# Fitting a minibinder around a phenylalanine

A phenylalanine near the start of a helix sits amid the binding site on this target, a bacterial polymerase nucleotidyl transferase domain-containing protein. Its partner here is a helical minibinder of 84 residues.

Target: MGTKHQIFPTKELLDQNRSEIREICRRYAVHSLRLFGSIALGKGHRDSDIDILVRFKRPVGFFHLVRLERELSKLLGVTVDLVTEKSLSPYIRTQVMASSRVLYESA

Starting binder: QGPSIKEQIREILDILEMMGAEDLDELRDRAEESDEDVAERLEMLAELMEELEEEPFDYFNEEEISRRLRRIMRKIEEAREAMA

Co-folded model of the target and the binder:
């Protein structure tokens, strides 16, 4: 009888994988990742997505964005939802920035 | 009403992963290993994907991008059927 561990989307999960997250970000030309939403506020549930705001060093296409999202999700074993500033409605952008925490930033 | 651009791309990439062709290089390698009909379809798919992957998402309106993604999905379905 096999009961699998459920990977819980937490800030600690992100911290445990920081080295690999940095490596992936370098390959995808990421300028910065900011954690926001329920996980950033410490209010996540086992089914919560990890919401991340991404900025890139150069203009990129939608496949680039989704490939990065998929690699992060595979690394962490939980669903990651990447969002760009342009995809945020003006009405919620202030809330996102207020709750956000830097997860990665390039020099 | 229809699926978002990200949802369409997630579906495309999920199917490509199942086919063992996650990026353009692998897709073209797979074409070289395939019979003529499958190879032709995979090369067309690679060309459509390359065009879209090289263009920043600020370049196109969402309707145009969605039309190109639907064409890619149809080419994937055709390639899978030829491989079956």
């Amino acid at each position: 009888m096999g009961t699998k561990h459920q990977i819980f989307p937490t800030k600690e999960l992100l911290d445990q994988n920081r080295s690999e997250i940095r490596e992936i970000c370098r390959r995808y030309a990421v300028h910065s990742l900011r954690l926001f939403g329920s996980i950033a506020l410490g209010k996540g549930h086992r089914d919560s997505d990890i919401d991340i705001l991404v900025r890139f060093k150069r203009p990129v296409g939608f496949f680039h964005l989704v490939r990065l999202e998929r690699e992060l999700s595979k690394l962490l074993g939980v669903t990651v939802d990447l969002v760009t500033e342009k995809s945020l409605s003006p009405y919620i952008r202030t809330q996102v920035m207020a709750s956000s925490r830097v997860l990665y930033e390039s020099a | 009403q229809g699926p978002s651009i990200k949802e369409q791309i997630r579906e495309i990439l999920d199917i490509l992963e199942m086919m063992g062709a996650e990026d353009l290089d692998e897709l073209r390698d797979r074409a070289e290993e395939s019979d003529e009909d499958v190879a032709e379809r995979l090369e067309m798919l690679a060309e459509l994907m390359e065009e879209l992957e090289e263009e920043p998402f600020d370049y196109f309106n969402e309707e145009e991008i969605s039309r190109r993604l639907r064409r890619i999905m149809r080419k994937i379905e055709e390639a899978r059927e030829a491989m079956a």

All structures and binding changes below are a computational model's predictions, not experimental observations.

That phenylalanine is the target's F63. Its helix also carries F62, V66, R67, E69 and R70, and follows a loop containing P59, V60 and G61. Substitutions are always in the binder. Each round is compared with the baseline, the best design so far, and its substitutions are dropped unless stated otherwise.

## Round 1

What does I12R do in the binder's first helix?

Predicted binding is far weaker. I12 rests against the target's F63, whereas the arginine variant cannot be placed reliably. A charged side chain probably suits this nonpolar spot poorly.

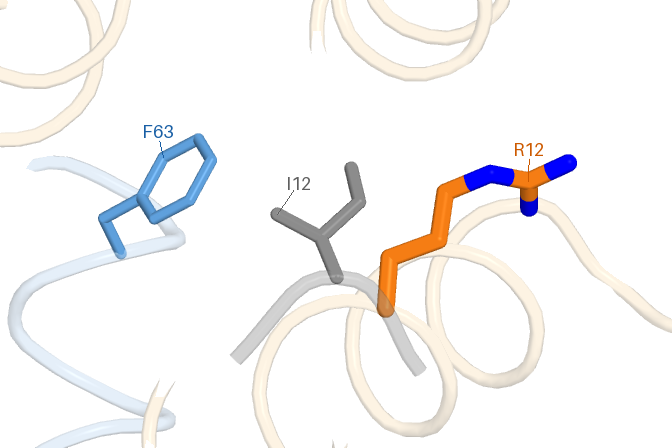
I12R, laid onto the earlier design's pose near target F63, with the old side chain gray, the new one orange and the target's residues blue. Each close-up shows one of several predicted models, with close polar atoms joined by dashes; the text goes by what most predictions agree on, which may be fewer bonds.

## Round 2

How do L13Y, F57W and I72L fare together?

The combination is expected to hurt. In the first helix, tyrosine keeps L13's nonpolar contacts but loses its backbone hydrogen bond to the target's R70. In the binder's loop, tryptophan gives up F57's backbone pairing with target V60 and its contact with T84. L72, in the fourth helix, still meets F63. The blame cannot be assigned to one substitution.

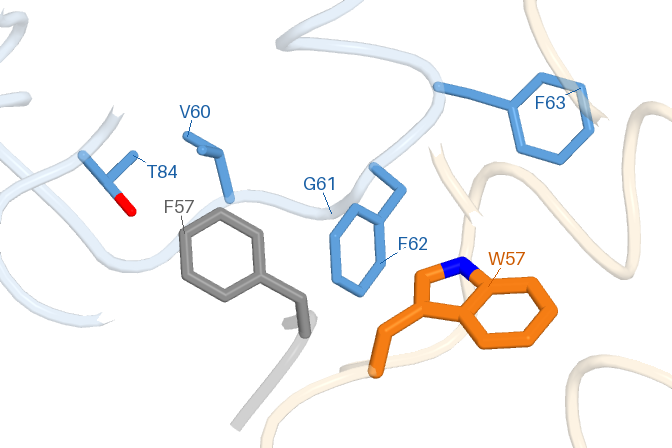
F57W beside target V60, G61, F62, F63 and T84.

## Round 3

What follows from K6H, L13F and D14K, all in the first helix?

Predicted affinity decreases. K6 forms salt bridges with the target's E69 and D81, while histidine retains only a hydrogen bond to E69 and contact with L65. F13 loses the backbone bond to R70, and K14 abandons D14's salt bridge to that arginine. Poorer charge pairing is a plausible cause.

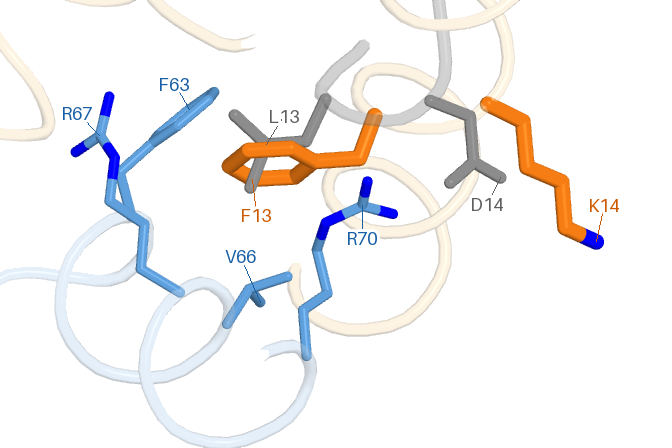
L13F and D14K with target F63, V66, R67 and R70.

## Round 4

Does D23E, in the loop after the first helix, matter?

It is predicted to be very damaging. D23 only grazes the target's R67, and glutamate makes no lasting contact. Binder L13 and E22 lose their hold on R67, and L69 leaves F63, although new contacts form with F62 and E69. The longer side chain may shift the loop, but the contacts do not fully explain so large a cost.

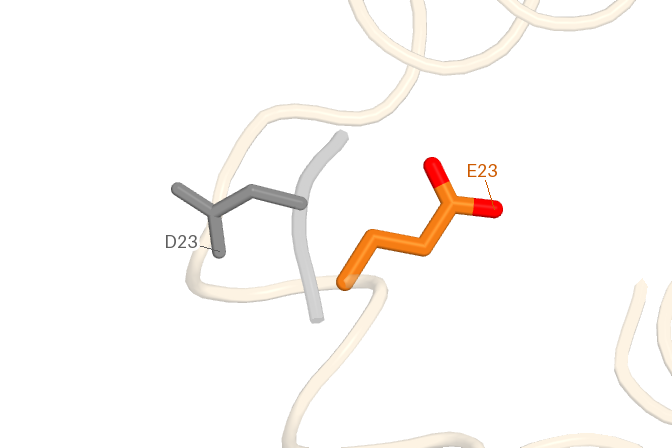
D23E, with the old binder laid onto the new pose and no target residue close enough to draw.

## Round 5

What happens with L52K, E55R and P56K, around the end of the third helix?

These are expected to hurt badly. Originally L52 lies against the target's F63, P56 meets P59, and E55 skims G61. The variant has no dependable pose, so any explanation is tentative, but positive charges probably make poor replacements for those nonpolar contacts.

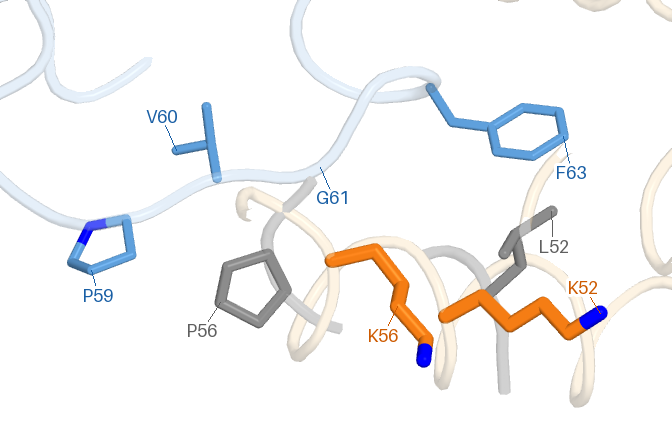
P56K and L52K near target P59, V60, G61 and F63.

## Round 6

What about I9V, L52A and E55R?

This set is predicted to be tolerated, with little change, and the baseline stands. In the first helix, valine preserves I9's contacts with target F62, F63 and V66. A52 still reaches F63, and R55 remains peripheral. Smaller nonpolar residues seem acceptable here, and E55R alone is unlikely to explain round 5.

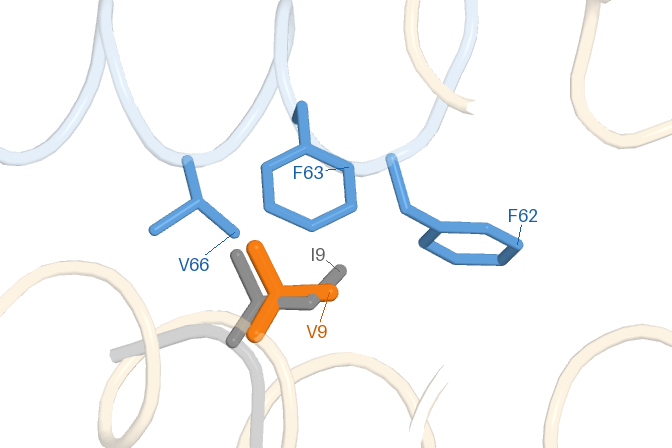
I9V against target F62, F63 and V66.

## Round 7

How does L13N fare by itself?

Predicted affinity decreases sharply. Leucine spans the target's F63, V66, R67 and R70, whereas asparagine only brushes F63, V66 and R70. Binder E22 also loses its backbone bond to R67. A short polar group apparently cannot cover this stretch of helix.

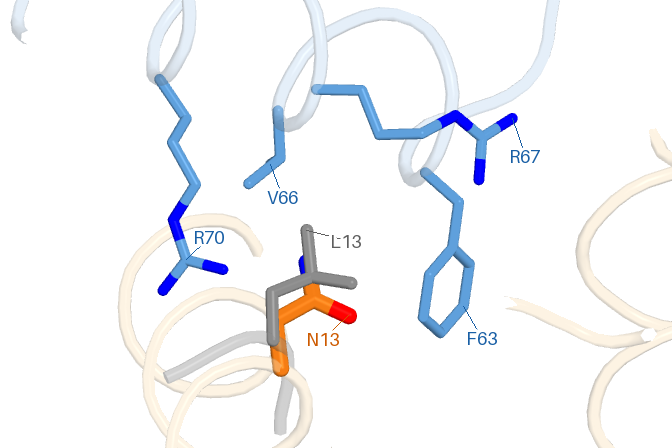
L13N facing target F63, V66, R67 and R70.

## Round 8

What is the effect of I5F, L13H and D58E?

Together they are predicted to be very harmful. In the baseline, I5 touches the target's F62, L13 covers the helix, and the loop's D58 pairs with K86. The variant's placement is too uncertain to show which contacts survive. A polar residue at 13 is one suspect, given round 7.

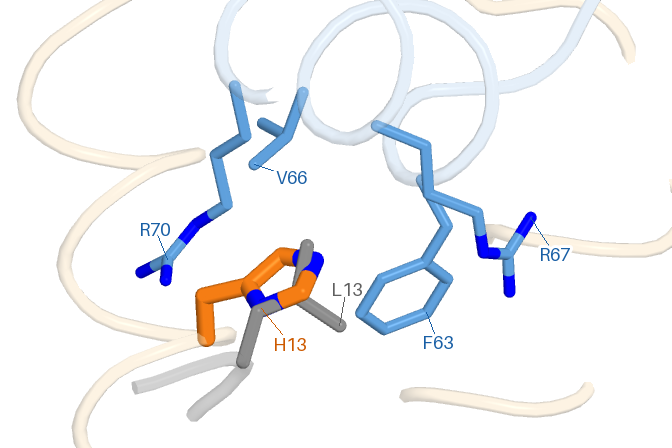
L13H near target F63, V66, R67 and R70.

## Round 9

What does I72L do alone?

It is predicted to be harmless but brings no clear gain, so I72 stays. Leucine has only a glancing contact with the target's F63, and binder E17 loses its salt bridge to K74. This suggests that round 2's cost comes mainly from its aromatic substitutions.

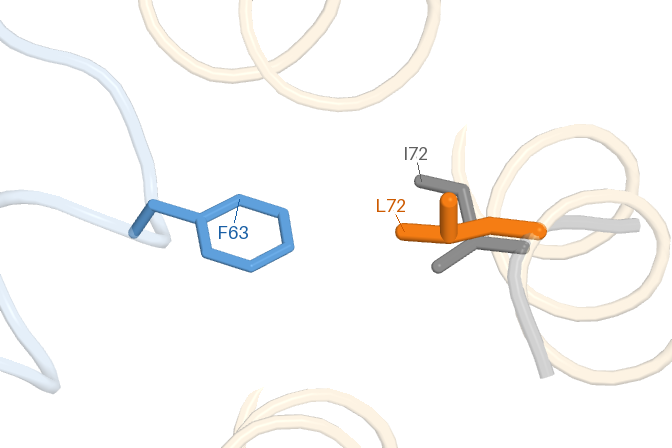
I72L beside target F63.

## Round 10

How does F57V affect the design?

Predicted binding is stronger, and F57V enters the baseline. Valine keeps the backbone pairing with target V60 and the contacts with G61 and F62, exchanging T84 for L65. Binder E53 now hydrogen-bonds to the backbone of F62 and F63. The smaller residue may let this region settle closer, outweighing lost salt bridges to the target's R67, K74 and K86.

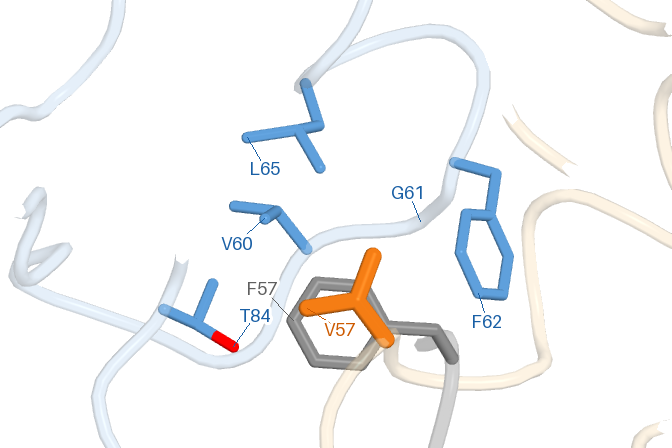
F57V among target V60, G61, F62, L65 and T84.

## Round 11

What comes of adding I9V, R10N and E53D?

The trio is predicted to be advantageous, and all three join the baseline. V9 keeps isoleucine's contacts. N10 trades R10's salt bridge with target E69 for hydrogen bonds to R70. In the third helix, D53 retains glutamate's bonds to the backbone of F62, F63 and H64, and adds a backbone pairing with G61.

A helix's first turn has unpaired NH groups, which a carboxylate can cap. Aspartate may do that especially well here, although this round isolates no single substitution.

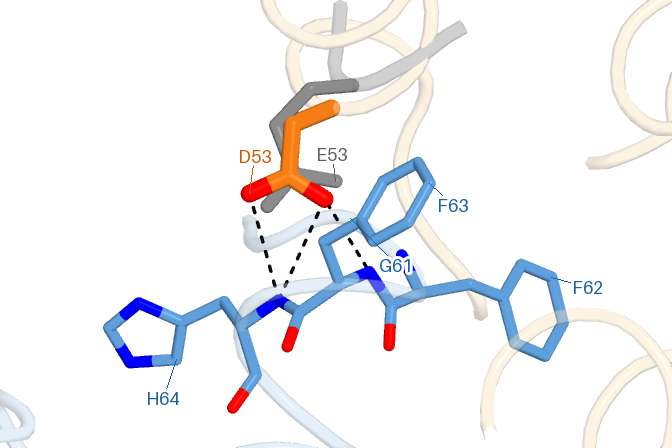
E53D at target G61, F62, F63 and H64.

## Round 12

How does the new baseline respond to D14W?

Predicted binding is weaker. The salt bridge from D14 to the target's R70 gives way to a faint contact, and binder N10 loses its backbone bond to R70. This arginine appears to prefer an acidic partner, consistent with round 3.

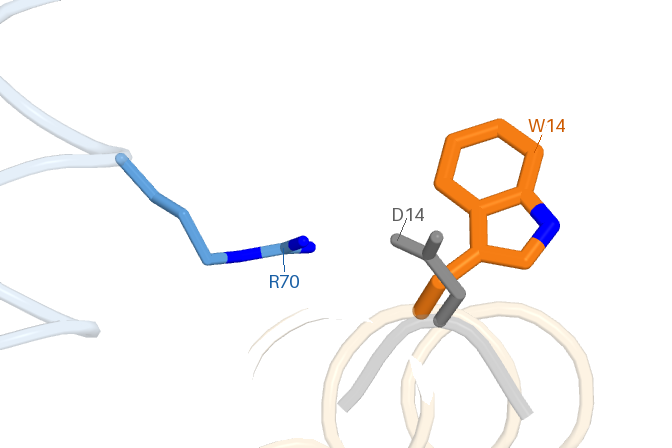
D14W next to target R70.

## Round 13

What do N10E, M49Q and L52F do together?

Predicted affinity falls steeply. Despite its complementary charge, E10 loses asparagine's hydrogen bonds to the target's R70, perhaps because target E69 repels it. In the third helix, Q49 and F52 still touch F63, and F52 also reaches F62, but binder I72 loses F63. Added polarity or bulk around that ring may also contribute.

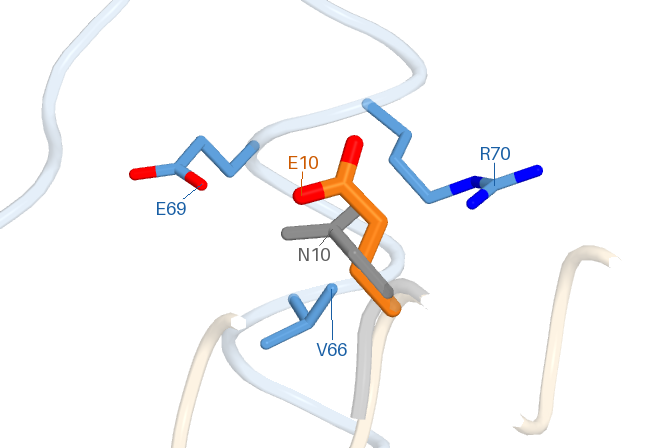
N10E near target V66, E69 and R70.

## Round 14

Where do L13V, E55F and D58R lead?

They are expected to hurt considerably. V13 keeps the target's F63 and R70 but no longer reaches V66 or R67. R58 loses D58's hydrogen bond to T84 and places a positive charge beside K86, while F55 stays on the margin. Reduced coverage and repulsion could both matter.

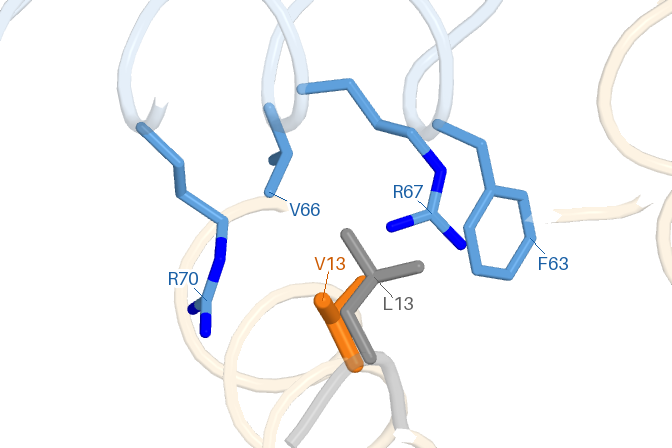
L13V with target F63, V66, R67 and R70.

## Round 15

What does V9N do?

It is predicted to be severely damaging. V9 nestles among the target's F62, F63 and V66, and the asparagine variant yields no trustworthy pose. Since both isoleucine and valine fit, polarity is a likelier problem than size.

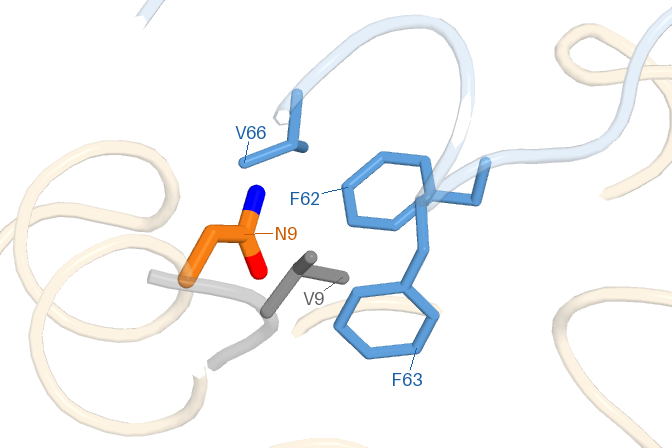
V9N near target F62, F63 and V66.

## Round 16

What follows from L69Y in the fourth helix?

Predicted binding is much weaker. L69 touches the target's F63, but tyrosine finds no stable partner. Binder I72 also loses F63, and D53 loses its bonds to G61 and H64. The larger ring probably disturbs the arrangement around F63.

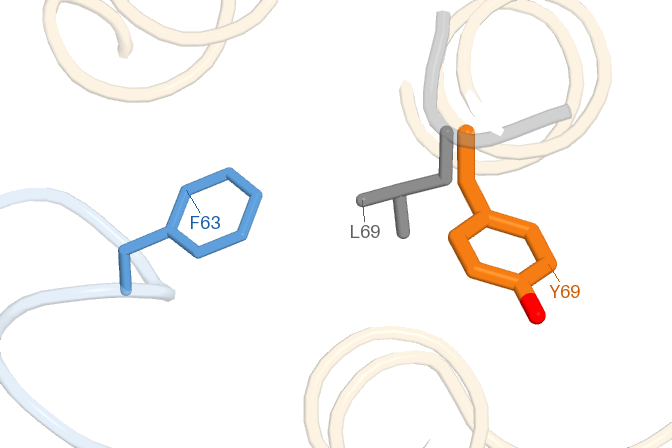
L69Y beside target F63.

## Round 17

How does D53T fare?

The substitution is predicted to be highly harmful. Aspartate's hydrogen bonds to the target backbone from G61 to H64 disappear, leaving threonine only marginal contact with G61 and F63. Both acidic residues can form capping bonds, which a short, neutral side chain apparently cannot reproduce here.

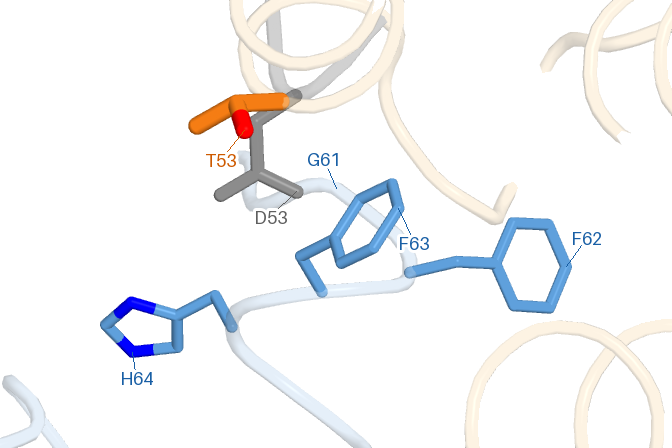
D53T at target G61, F62, F63 and H64.

## What the target wants

The best design comes from round 11 and carries I9V, R10N, E53D and F57V. Its predicted binding is far stronger than the starting binder's, and its interface is modelled with confidence.

Final binder: QGPSIKEQVNEILDILEMMGAEDLDELRDRAEESDEDVAERLEMLAELMEELDEEPVDYFNEEEISRRLRRIMRKIEEAREAMA

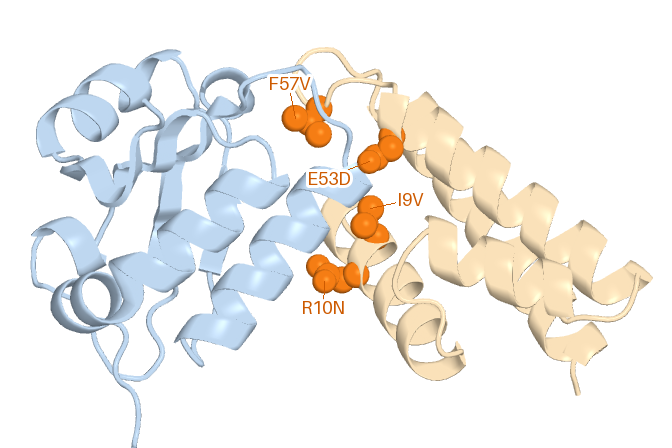
The final complex, with the target pale blue, the binder pale orange and side chains that differ from the start as orange spheres.

The predictions favor a nonpolar socket around the target's F62, F63 and V66, built from binder I5, V9, I12, L13, M49, L52, L69 and I72. Isoleucine or valine fits at 9, and no tested replacement improves on leucine at 13.

Around this socket, they favor an acid at binder position 53 to cap the target helix, and compact V57 against the preceding loop. The best design also pairs binder K6 with target E69 and D81, N10 and D14 with R70, and D58 with T84 and K86, though only position 14 among these is tested alone.

The predictions argue against charged or polar residues in the socket, tyrosine at 69, removing the acid at 14 or 53, and even the modest lengthening of D23 to glutamate.